User: The target is a thioredoxin-like protein from Hyphomicrobiales: MRAMAAELIVFERDGCPWCQRWNREVGAVYDKTDEAKRLPLRRVNLDRGTAQGLRLDMPVRFTPTFVVVDQDREVGRITGYINDDTFWGLLGTLIAKLPPPVAESSVSAIQR

The starting design is a 70-residue minibinder: QNIEEELLKYENDDGDYNLEIYVLDKKGIVRPFQTTFDGKKGVKYLIAYIRELKKIYPGYEFILIIKKRN

This is the structural model for those sequences.
């Protein structure tokens, strides 16, 4: 139960053009980003499986859909993809909802 | 458009909300978008997102639904 890091789940399907675009523009480099340090990426292909152990606020009906979870609970989601700049901006707002990575410290509230 | 102005009403709001945006053409919904947001941190990014959508879908109709999260 404990030690579950927060993660970013991307729900995708085969042949999904916007999924393919996201993968080229973001997915290919996601693991090298600061965002990935807080939110390791997990991929769920809706044609091949379901997200196990997750309590989603609502079903995933569109791809790509990006869900931020913390302790198996949905923090928020982004349904759809337009371009990398707005993806990163919106993802950043969801990351800001996560508790700080260091206990007791309140640095995550204001360190800019 | 009016949807940017509607979102701006929340920019000083500490509440937590679900946003749904639907981009419509004559045949129906072309692009749904859903996200969670709080007004103080999220509204500026949502405005930017909407402006990018308007560039991609010029002249399309947009419907915005905002619901408070429990």
């Amino acid at each position: 139960m404990r030690a579950m890091a927060a993660e970013l789940i991307v729900f995708e399907r085969d042949g999904c053009p916007w999924c393919q675009r996201w993968n080229r523009e973001v997915g290919a480099v996601y693991d090298k980003t600061d965002e990935a340090k807080r939110l390791p990426l997990r991929r769920v292909n809706l044609d091949r499986g379901t997200a196990q152990g997750l309590r989603l606020d609502m079903p995933v009906r569109f791809t790509p859909t990006f869900v931020v979870v913390d302790q198996d609970r949905e923090v928020g989601r982004i349904t759809g993809y337009i371009n990398d700049d707005t993806f990163w901006g919106l993802l950043g707002t969801l990351i800001a909802k996560l508790p700080p990575p260091v206990a007791e410290s309140s640095v995550s509230a204001i360190q800019r | 458009q009016n949807i940017e102005e509607e979102l701006l009403k929340y920019e000083n709001d500490d509440g937590d909300y679900n946003l749904e945006i639907y981009v419509l053409d004559k045949k129906g919904i072309v692009r749904p978008f859903q996200t969670t947001f709080d007004g103080k941190k999220g509204v500026k990014y949502l405005i930017a997102y909407i402006r990018e959508l308007k560039k991609i879908y010029p002249g399309y109709e947009f419907i915005l639904i905002i619901k408070k999260r429990n």

Where do they meet?

Model: The binder's second strand runs along target strand E74 to T79 and reaches the target's W18, F62 and Y81. Its second helix covers a largely nonpolar target patch around I82, T86 and L90, while target D57 and K97 offer salt bridges. Every structure and binding outcome here comes from prediction, not measurement.

User: Call the best design so far the reference. The first round swaps D16→A/A48→V in the binder. Is that an improvement or a regression?

Model: D16 forms a salt bridge with target K97, and A48 grazes target T86. The prediction is a regression. The variant has no reliable pose, so the cause could be the lost charge pair, the bulkier valine in the helix, or both.

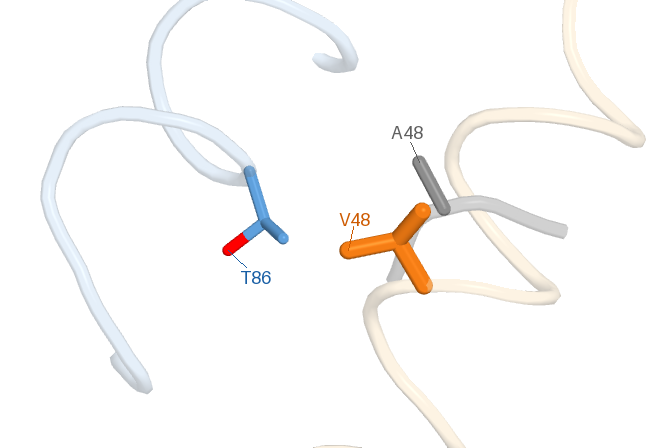
A48→V beside target T86, with the old side chain gray, the new one orange and target residues blue. In every panel, a dashed line is a polar contact in that particular model; the text counts only contacts that most of the models share.

User: Does R31→L/F37→N retain, exceed or fall short of the reference's binding?

Model: In the second strand, R31 lies against target W18 and hydrogen-bonds to the target's Y81 backbone, while F37 has no lasting contact. Predicted binding falls short, and the placement is uncertain. Leucine cannot make arginine's hydrogen bond, though losing F37 might also unsettle the fold.

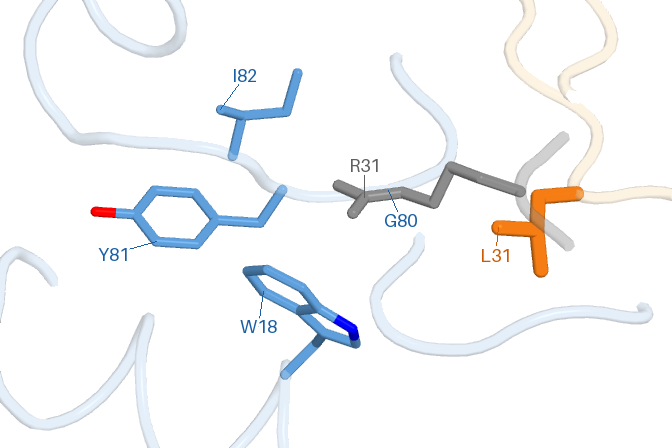
R31→L laid onto the earlier pose, near target W18 and Y81.

User: Should Q34→S/Y45→L count as a gain of binding?

Model: Q34 pairs backbone to backbone with target T79, and Y45, in the helix, covers target G89, L90 and T93. Yes, it gains predicted binding and becomes the reference. S34 keeps the pairing and adds a hydrogen bond to T79, while L45 covers G89 and L90. Binder T35 trades its bond to target R77 for packing on L90, binder T36 meets target L94, and binder L46 eases off L90. The smaller leucine may let the surfaces settle together, but neither swap is isolated.

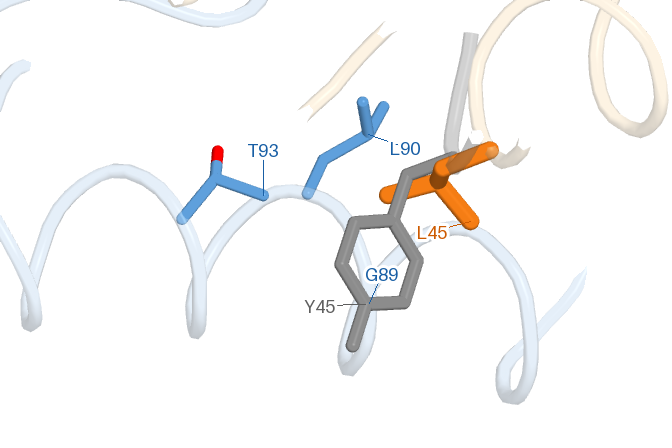
Y45→L with target G89, L90 and T93.

User: What does T35→V/Y49→M do to binding?

Model: Strand residue T35 and helix residue Y49 both touch target L90, and Y49 also covers target I82 and T86. The pair strengthens modelled binding and is carried forward. V35 stays on L90 and M49 on I82 and T86, although binder I56 leaves I82. Shedding hydroxyl groups plausibly suits this greasy patch.

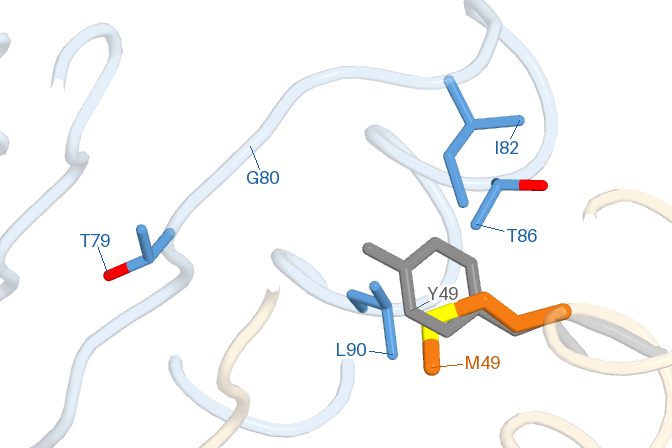
Y49→M with target I82, T86 and L90.

User: What's the verdict on D16→S/F33→V?

Model: D16 pairs with target K97, and F33 now rests on target G80 and I82. Unfavourable, with far weaker predicted binding. No dependable pose emerges. Losing either the salt bridge or the broad aromatic surface could be responsible.

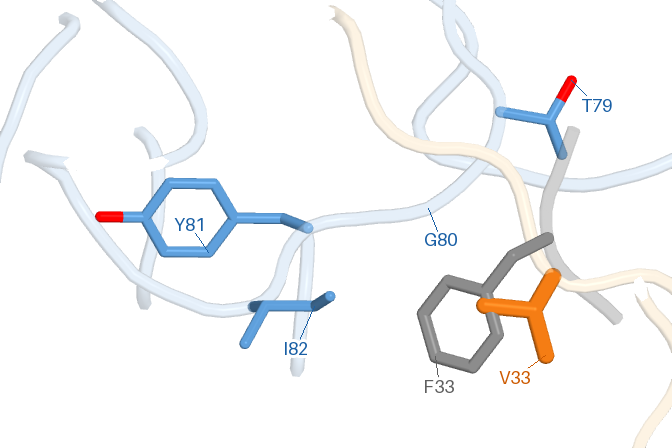
F33→V laid onto the earlier pose, near target G80 and I82.

User: Is L46→F an improvement or a regression?

Model: L46, in the second helix, only brushes target L90. It is a large predicted regression. Phenylalanine makes no steady target contact, but so small a change in contact hardly explains the result. The ring may disrupt the binder's own packing.

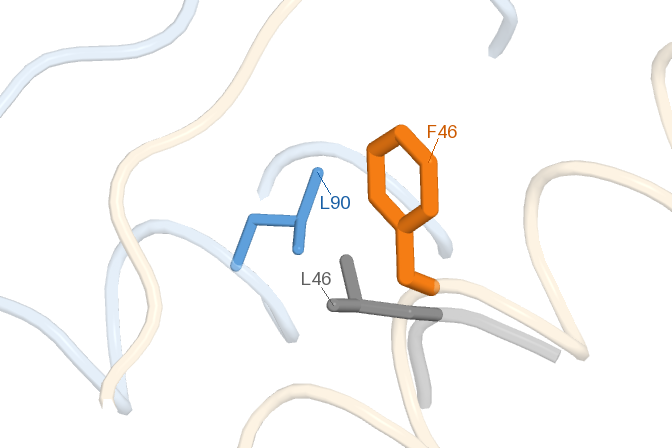
L46→F near target L90.

User: Does S34→Q match, exceed or fall short of the reference?

Model: S34 holds target T79 through backbone pairing and a further hydrogen bond. Restoring glutamine exceeds the reference in predicted binding, and the swap is kept. Q34 preserves those bonds and also packs against T79, probably thanks to its longer reach. This suggests that Y45→L drove the earlier joint gain, though the surroundings have since changed.

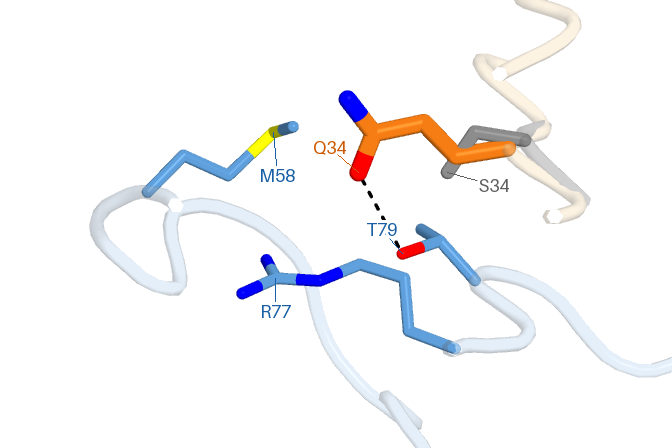
S34→Q with target M58, R77 and T79.

User: Is P32→I/L53→Y a gain-of-binding variant?

Model: P32 in the strand sits against target F62, and L53 in the helix against target I82. No, it loses heavily in predicted binding and cannot be placed with confidence. Proline may set the strand's shape, or tyrosine may be too large for its slot.

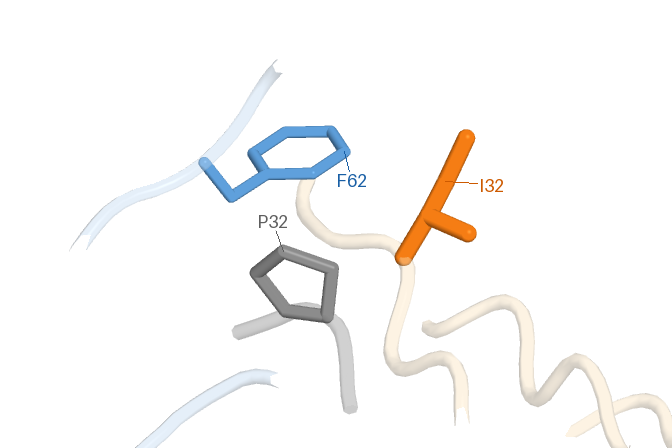
P32→I beside target F62.

User: How does L46→Q affect binding?

Model: L46 has just its glancing contact with target L90. The swap greatly weakens predicted binding. Glutamine grazes L90 too, so the contacts offer no explanation. With both an aromatic and a polar replacement faring badly, leucine's size and greasiness probably help seat the helix within the binder.

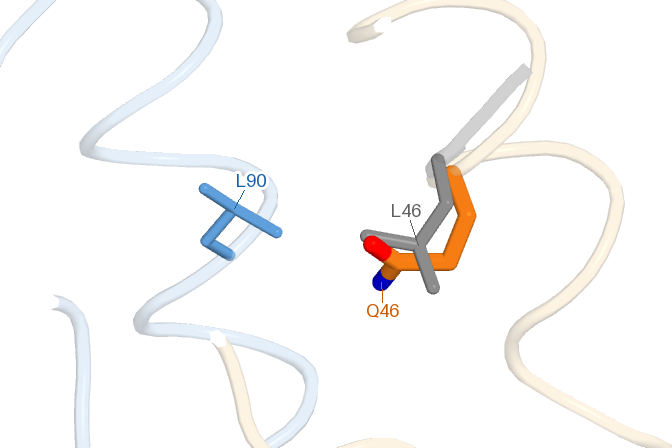
L46→Q near target L90.

User: What's the verdict on E52→K?

Model: E52, in the helix, lightly touches target I82 and N83. Favourable: predicted binding improves, making this the reference. K52 hydrogen-bonds to target T86. That bond may help, as may removing a negative charge near the target's acidic D85.

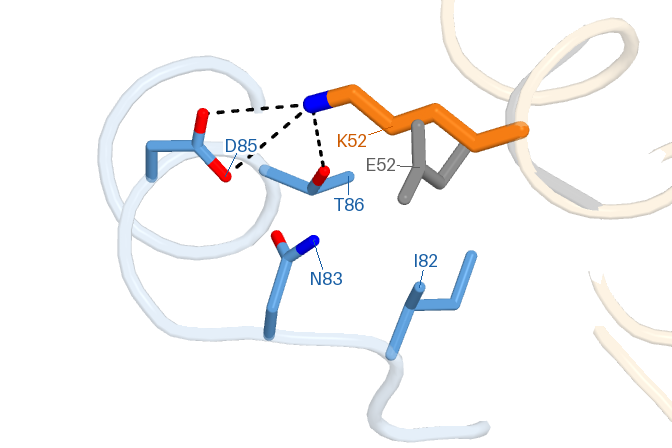
E52→K with target I82, N83, D85 and T86.

User: For binding, is R31→P/P32→L a step forward or back?

Model: R31 engages target W18 and the Y81 backbone, and P32 meets target F62. The prediction is a long step back. P31 takes over F62, and L32 only skims target T79. Binder F33 gains target I78, T79 and L90, while binder Q34 stops packing on T79. The strand appears to shift, and its new contacts seem not to replace what is lost.

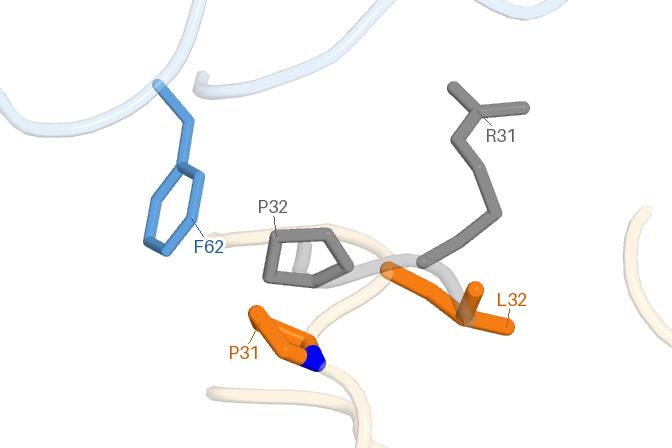
R31→P/P32→L near target F62, with the old binder laid onto the new pose.

User: Does R31→M alone retain, exceed or fall short of the reference's binding?

Model: R31 combines packing on target W18 with a bond to the target's Y81 backbone. The variant is predicted to fall far short. Methionine still lies against W18 but lacks the hydrogen bond, which suggests that arginine's polar tip matters and packing alone is insufficient.

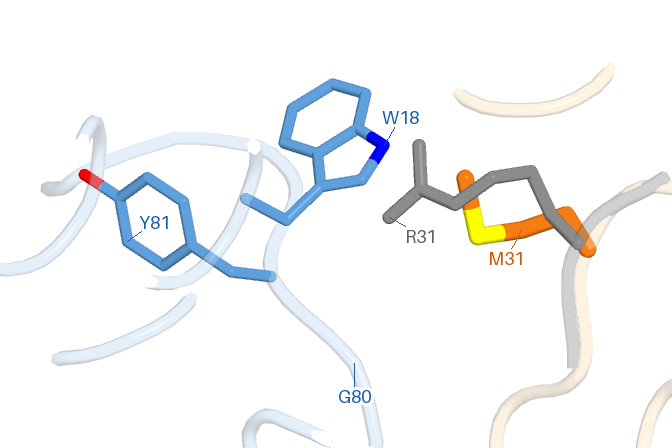
R31→M with target W18, G80 and Y81.

User: Should Q34→E/V35→E be considered a gain?

Model: Q34 lies across target R77 and T79, pairing with the latter's backbone, and V35 touches target L90. No, computed binding drops sharply, with no trustworthy pose. Burying a carboxylate against L90 is a likely cost, although the two swaps cannot be separated.

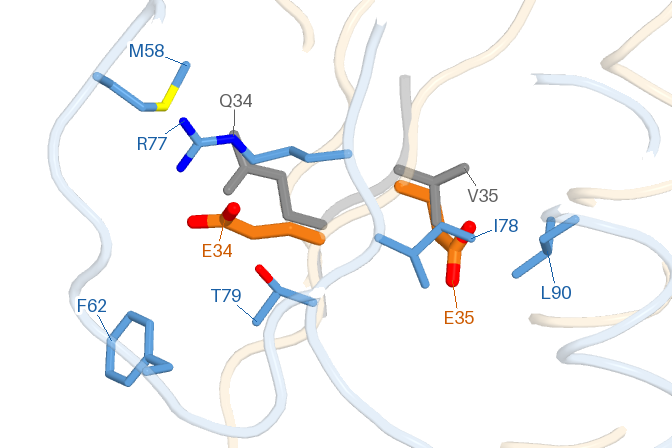
Q34→E/V35→E laid onto the earlier pose, near target R77, T79 and L90.

User: What does Q34→T/K52→T do?

Model: Q34 rests on target R77 and T79, and K52 bonds to target T86. Nothing notable: predicted binding holds steady, and the reference stays. T34 keeps the backbone pairing and the R77 contact, while T52 merely brushes target I82 and N83. Unless the swaps offset each other, the T86 bond looks dispensable, and removing glutamate may be what helps at binder position 52.

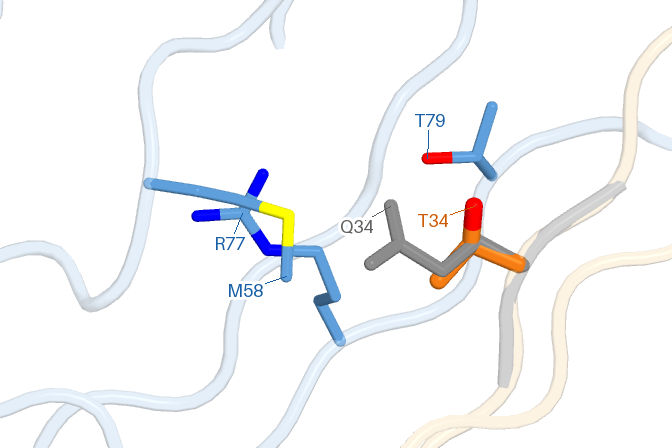
Q34→T with target M58, R77 and T79.

User: And the verdict on R31→Y/R69→N?

Model: R31 holds target W18 and Y81. Loop residue R69 forms a salt bridge with target D57 and bonds to the target backbone at E74 and V75, though it sits near the target's like-charged K97. Strongly unfavourable for predicted binding. The pose is unresolved, and losing either arginine's polar contacts could account for the drop.

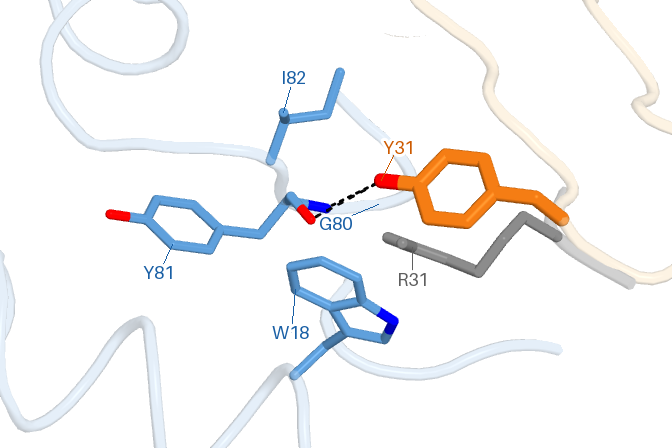
R31→Y with target W18, Y81 and I82.

User: Is L53→K/R69→Y an improvement or a regression?

Model: L53 covers target I82, and R69 ties the loop to target D57, E74 and V75. A severe regression is predicted, without a clear binding arrangement. Lysine would bring charge to a nonpolar contact, and tyrosine cannot form the salt bridge, so both may contribute.

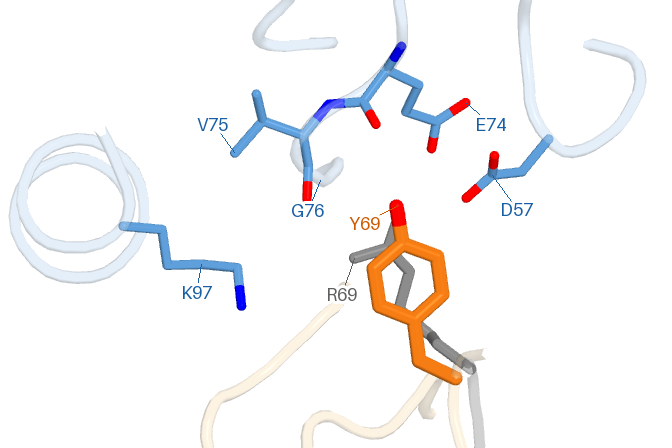
R69→Y laid onto the earlier pose, near target D57, E74, V75 and K97.

User: Does N18→W/L46→T equal, beat or trail the reference?

Model: N18, in the first strand, skims target M58, as L46 does target L90. It trails far behind in modelled binding. The new tryptophan packs against target D57, M58 and R77, but T46 has no stable target contact. Binder L45 also leaves target G89, and binder R69 loses its bond to target E74. Given the other swaps at position 46, losing leucine is the likelier cause, though tryptophan's own effect is unknown.

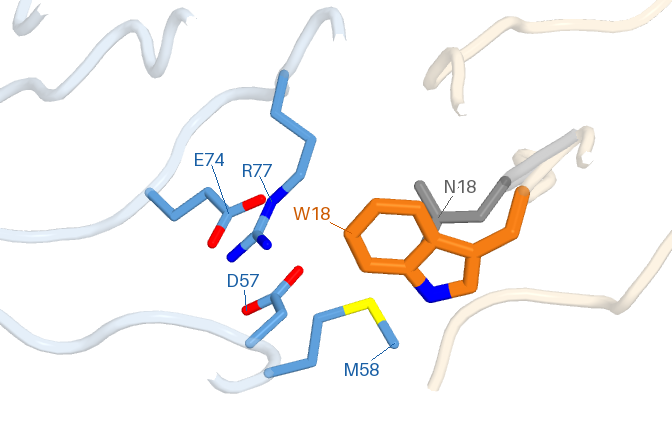
N18→W with target D57, M58, E74 and R77.

User: Does R31→Q/N70→Q qualify as a gain of binding?

Model: R31 contacts target W18 and Y81, while the terminal N70 has no regular partner on the target. No, it is expected to lose substantially. Q31 scarcely reaches W18 and lacks the Y81 bond, and Q70 stays unengaged. Position 31 is the probable cause, since glutamine is polar but has neither arginine's length nor its charge.

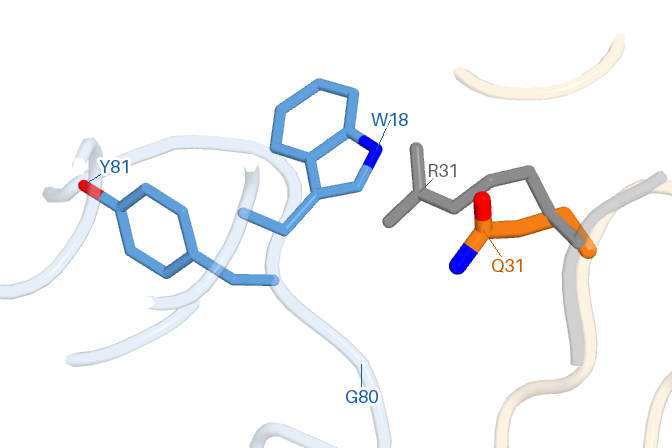
R31→Q with target W18, G80 and Y81.

User: What's the verdict on P32→K/T36→H?

Model: P32 leans on target F62, while T36 fits against target G76 and hydrogen-bonds to the target's R77 backbone through both main chain and side chain. Unfavourable, with much weaker computed binding and no convincing pose. Histidine may crowd the closely paired strands, and lysine gives up proline's rigid ring.

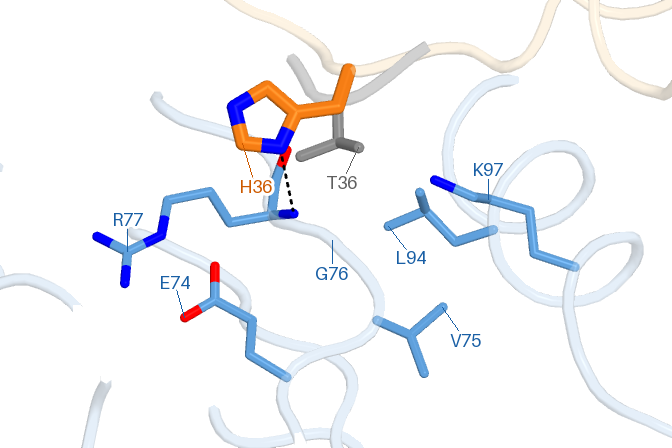
T36→H with target G76, R77, L94 and K97.

User: Which design comes out best, and what does this target want?

Model: The best carries T35→V/Y45→L/Y49→M/E52→K. It has a confidently modelled interface and far better predicted binding than the start.

Its sequence is: QNIEEELLKYENDDGDYNLEIYVLDKKGIVRPFQVTFDGKKGVKLLIAMIRKLKKIYPGYEFILIIKKRN

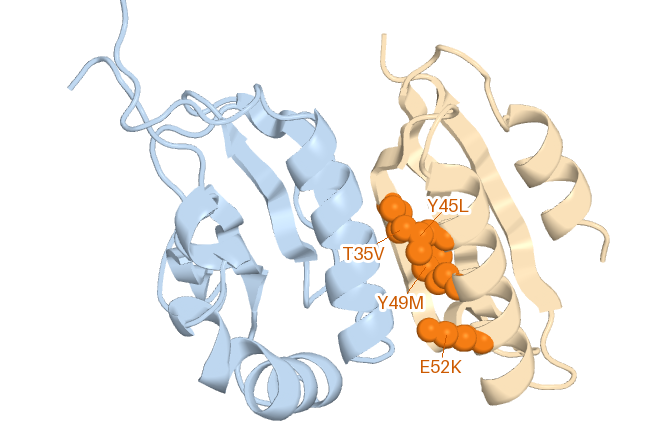
The final complex, with the target pale blue, the binder pale orange and side chains that differ from the start as orange spheres.

The predictions favour a binder strand that pairs with target T79 and R77 through positions 34 and 36. Glutamine does better than serine at 34, where threonine also seems tolerated, and the compact T36 fits beside target G76. Position 31 wants arginine, which reaches both target W18 and the Y81 backbone. Binder P32 and F33 supply rings against target F62 and I82, respectively.

Over the target patch from I82 to L90, the favoured binder side chains are nonpolar and moderate in size: V35, L45, M49 and L53. At its edge, position 52 does better with lysine than with glutamate. Binder D16 and R69 form salt bridges with target K97 and D57 and look worth keeping, although, like P32, F33, T36 and L53, they are only ever swapped alongside another residue.

The predictions argue against replacing binder R31, putting charge on the nonpolar patch, or crowding the paired strands. They also favour leaving binder L46 alone, since a residue that hardly touches the target may still support those that do.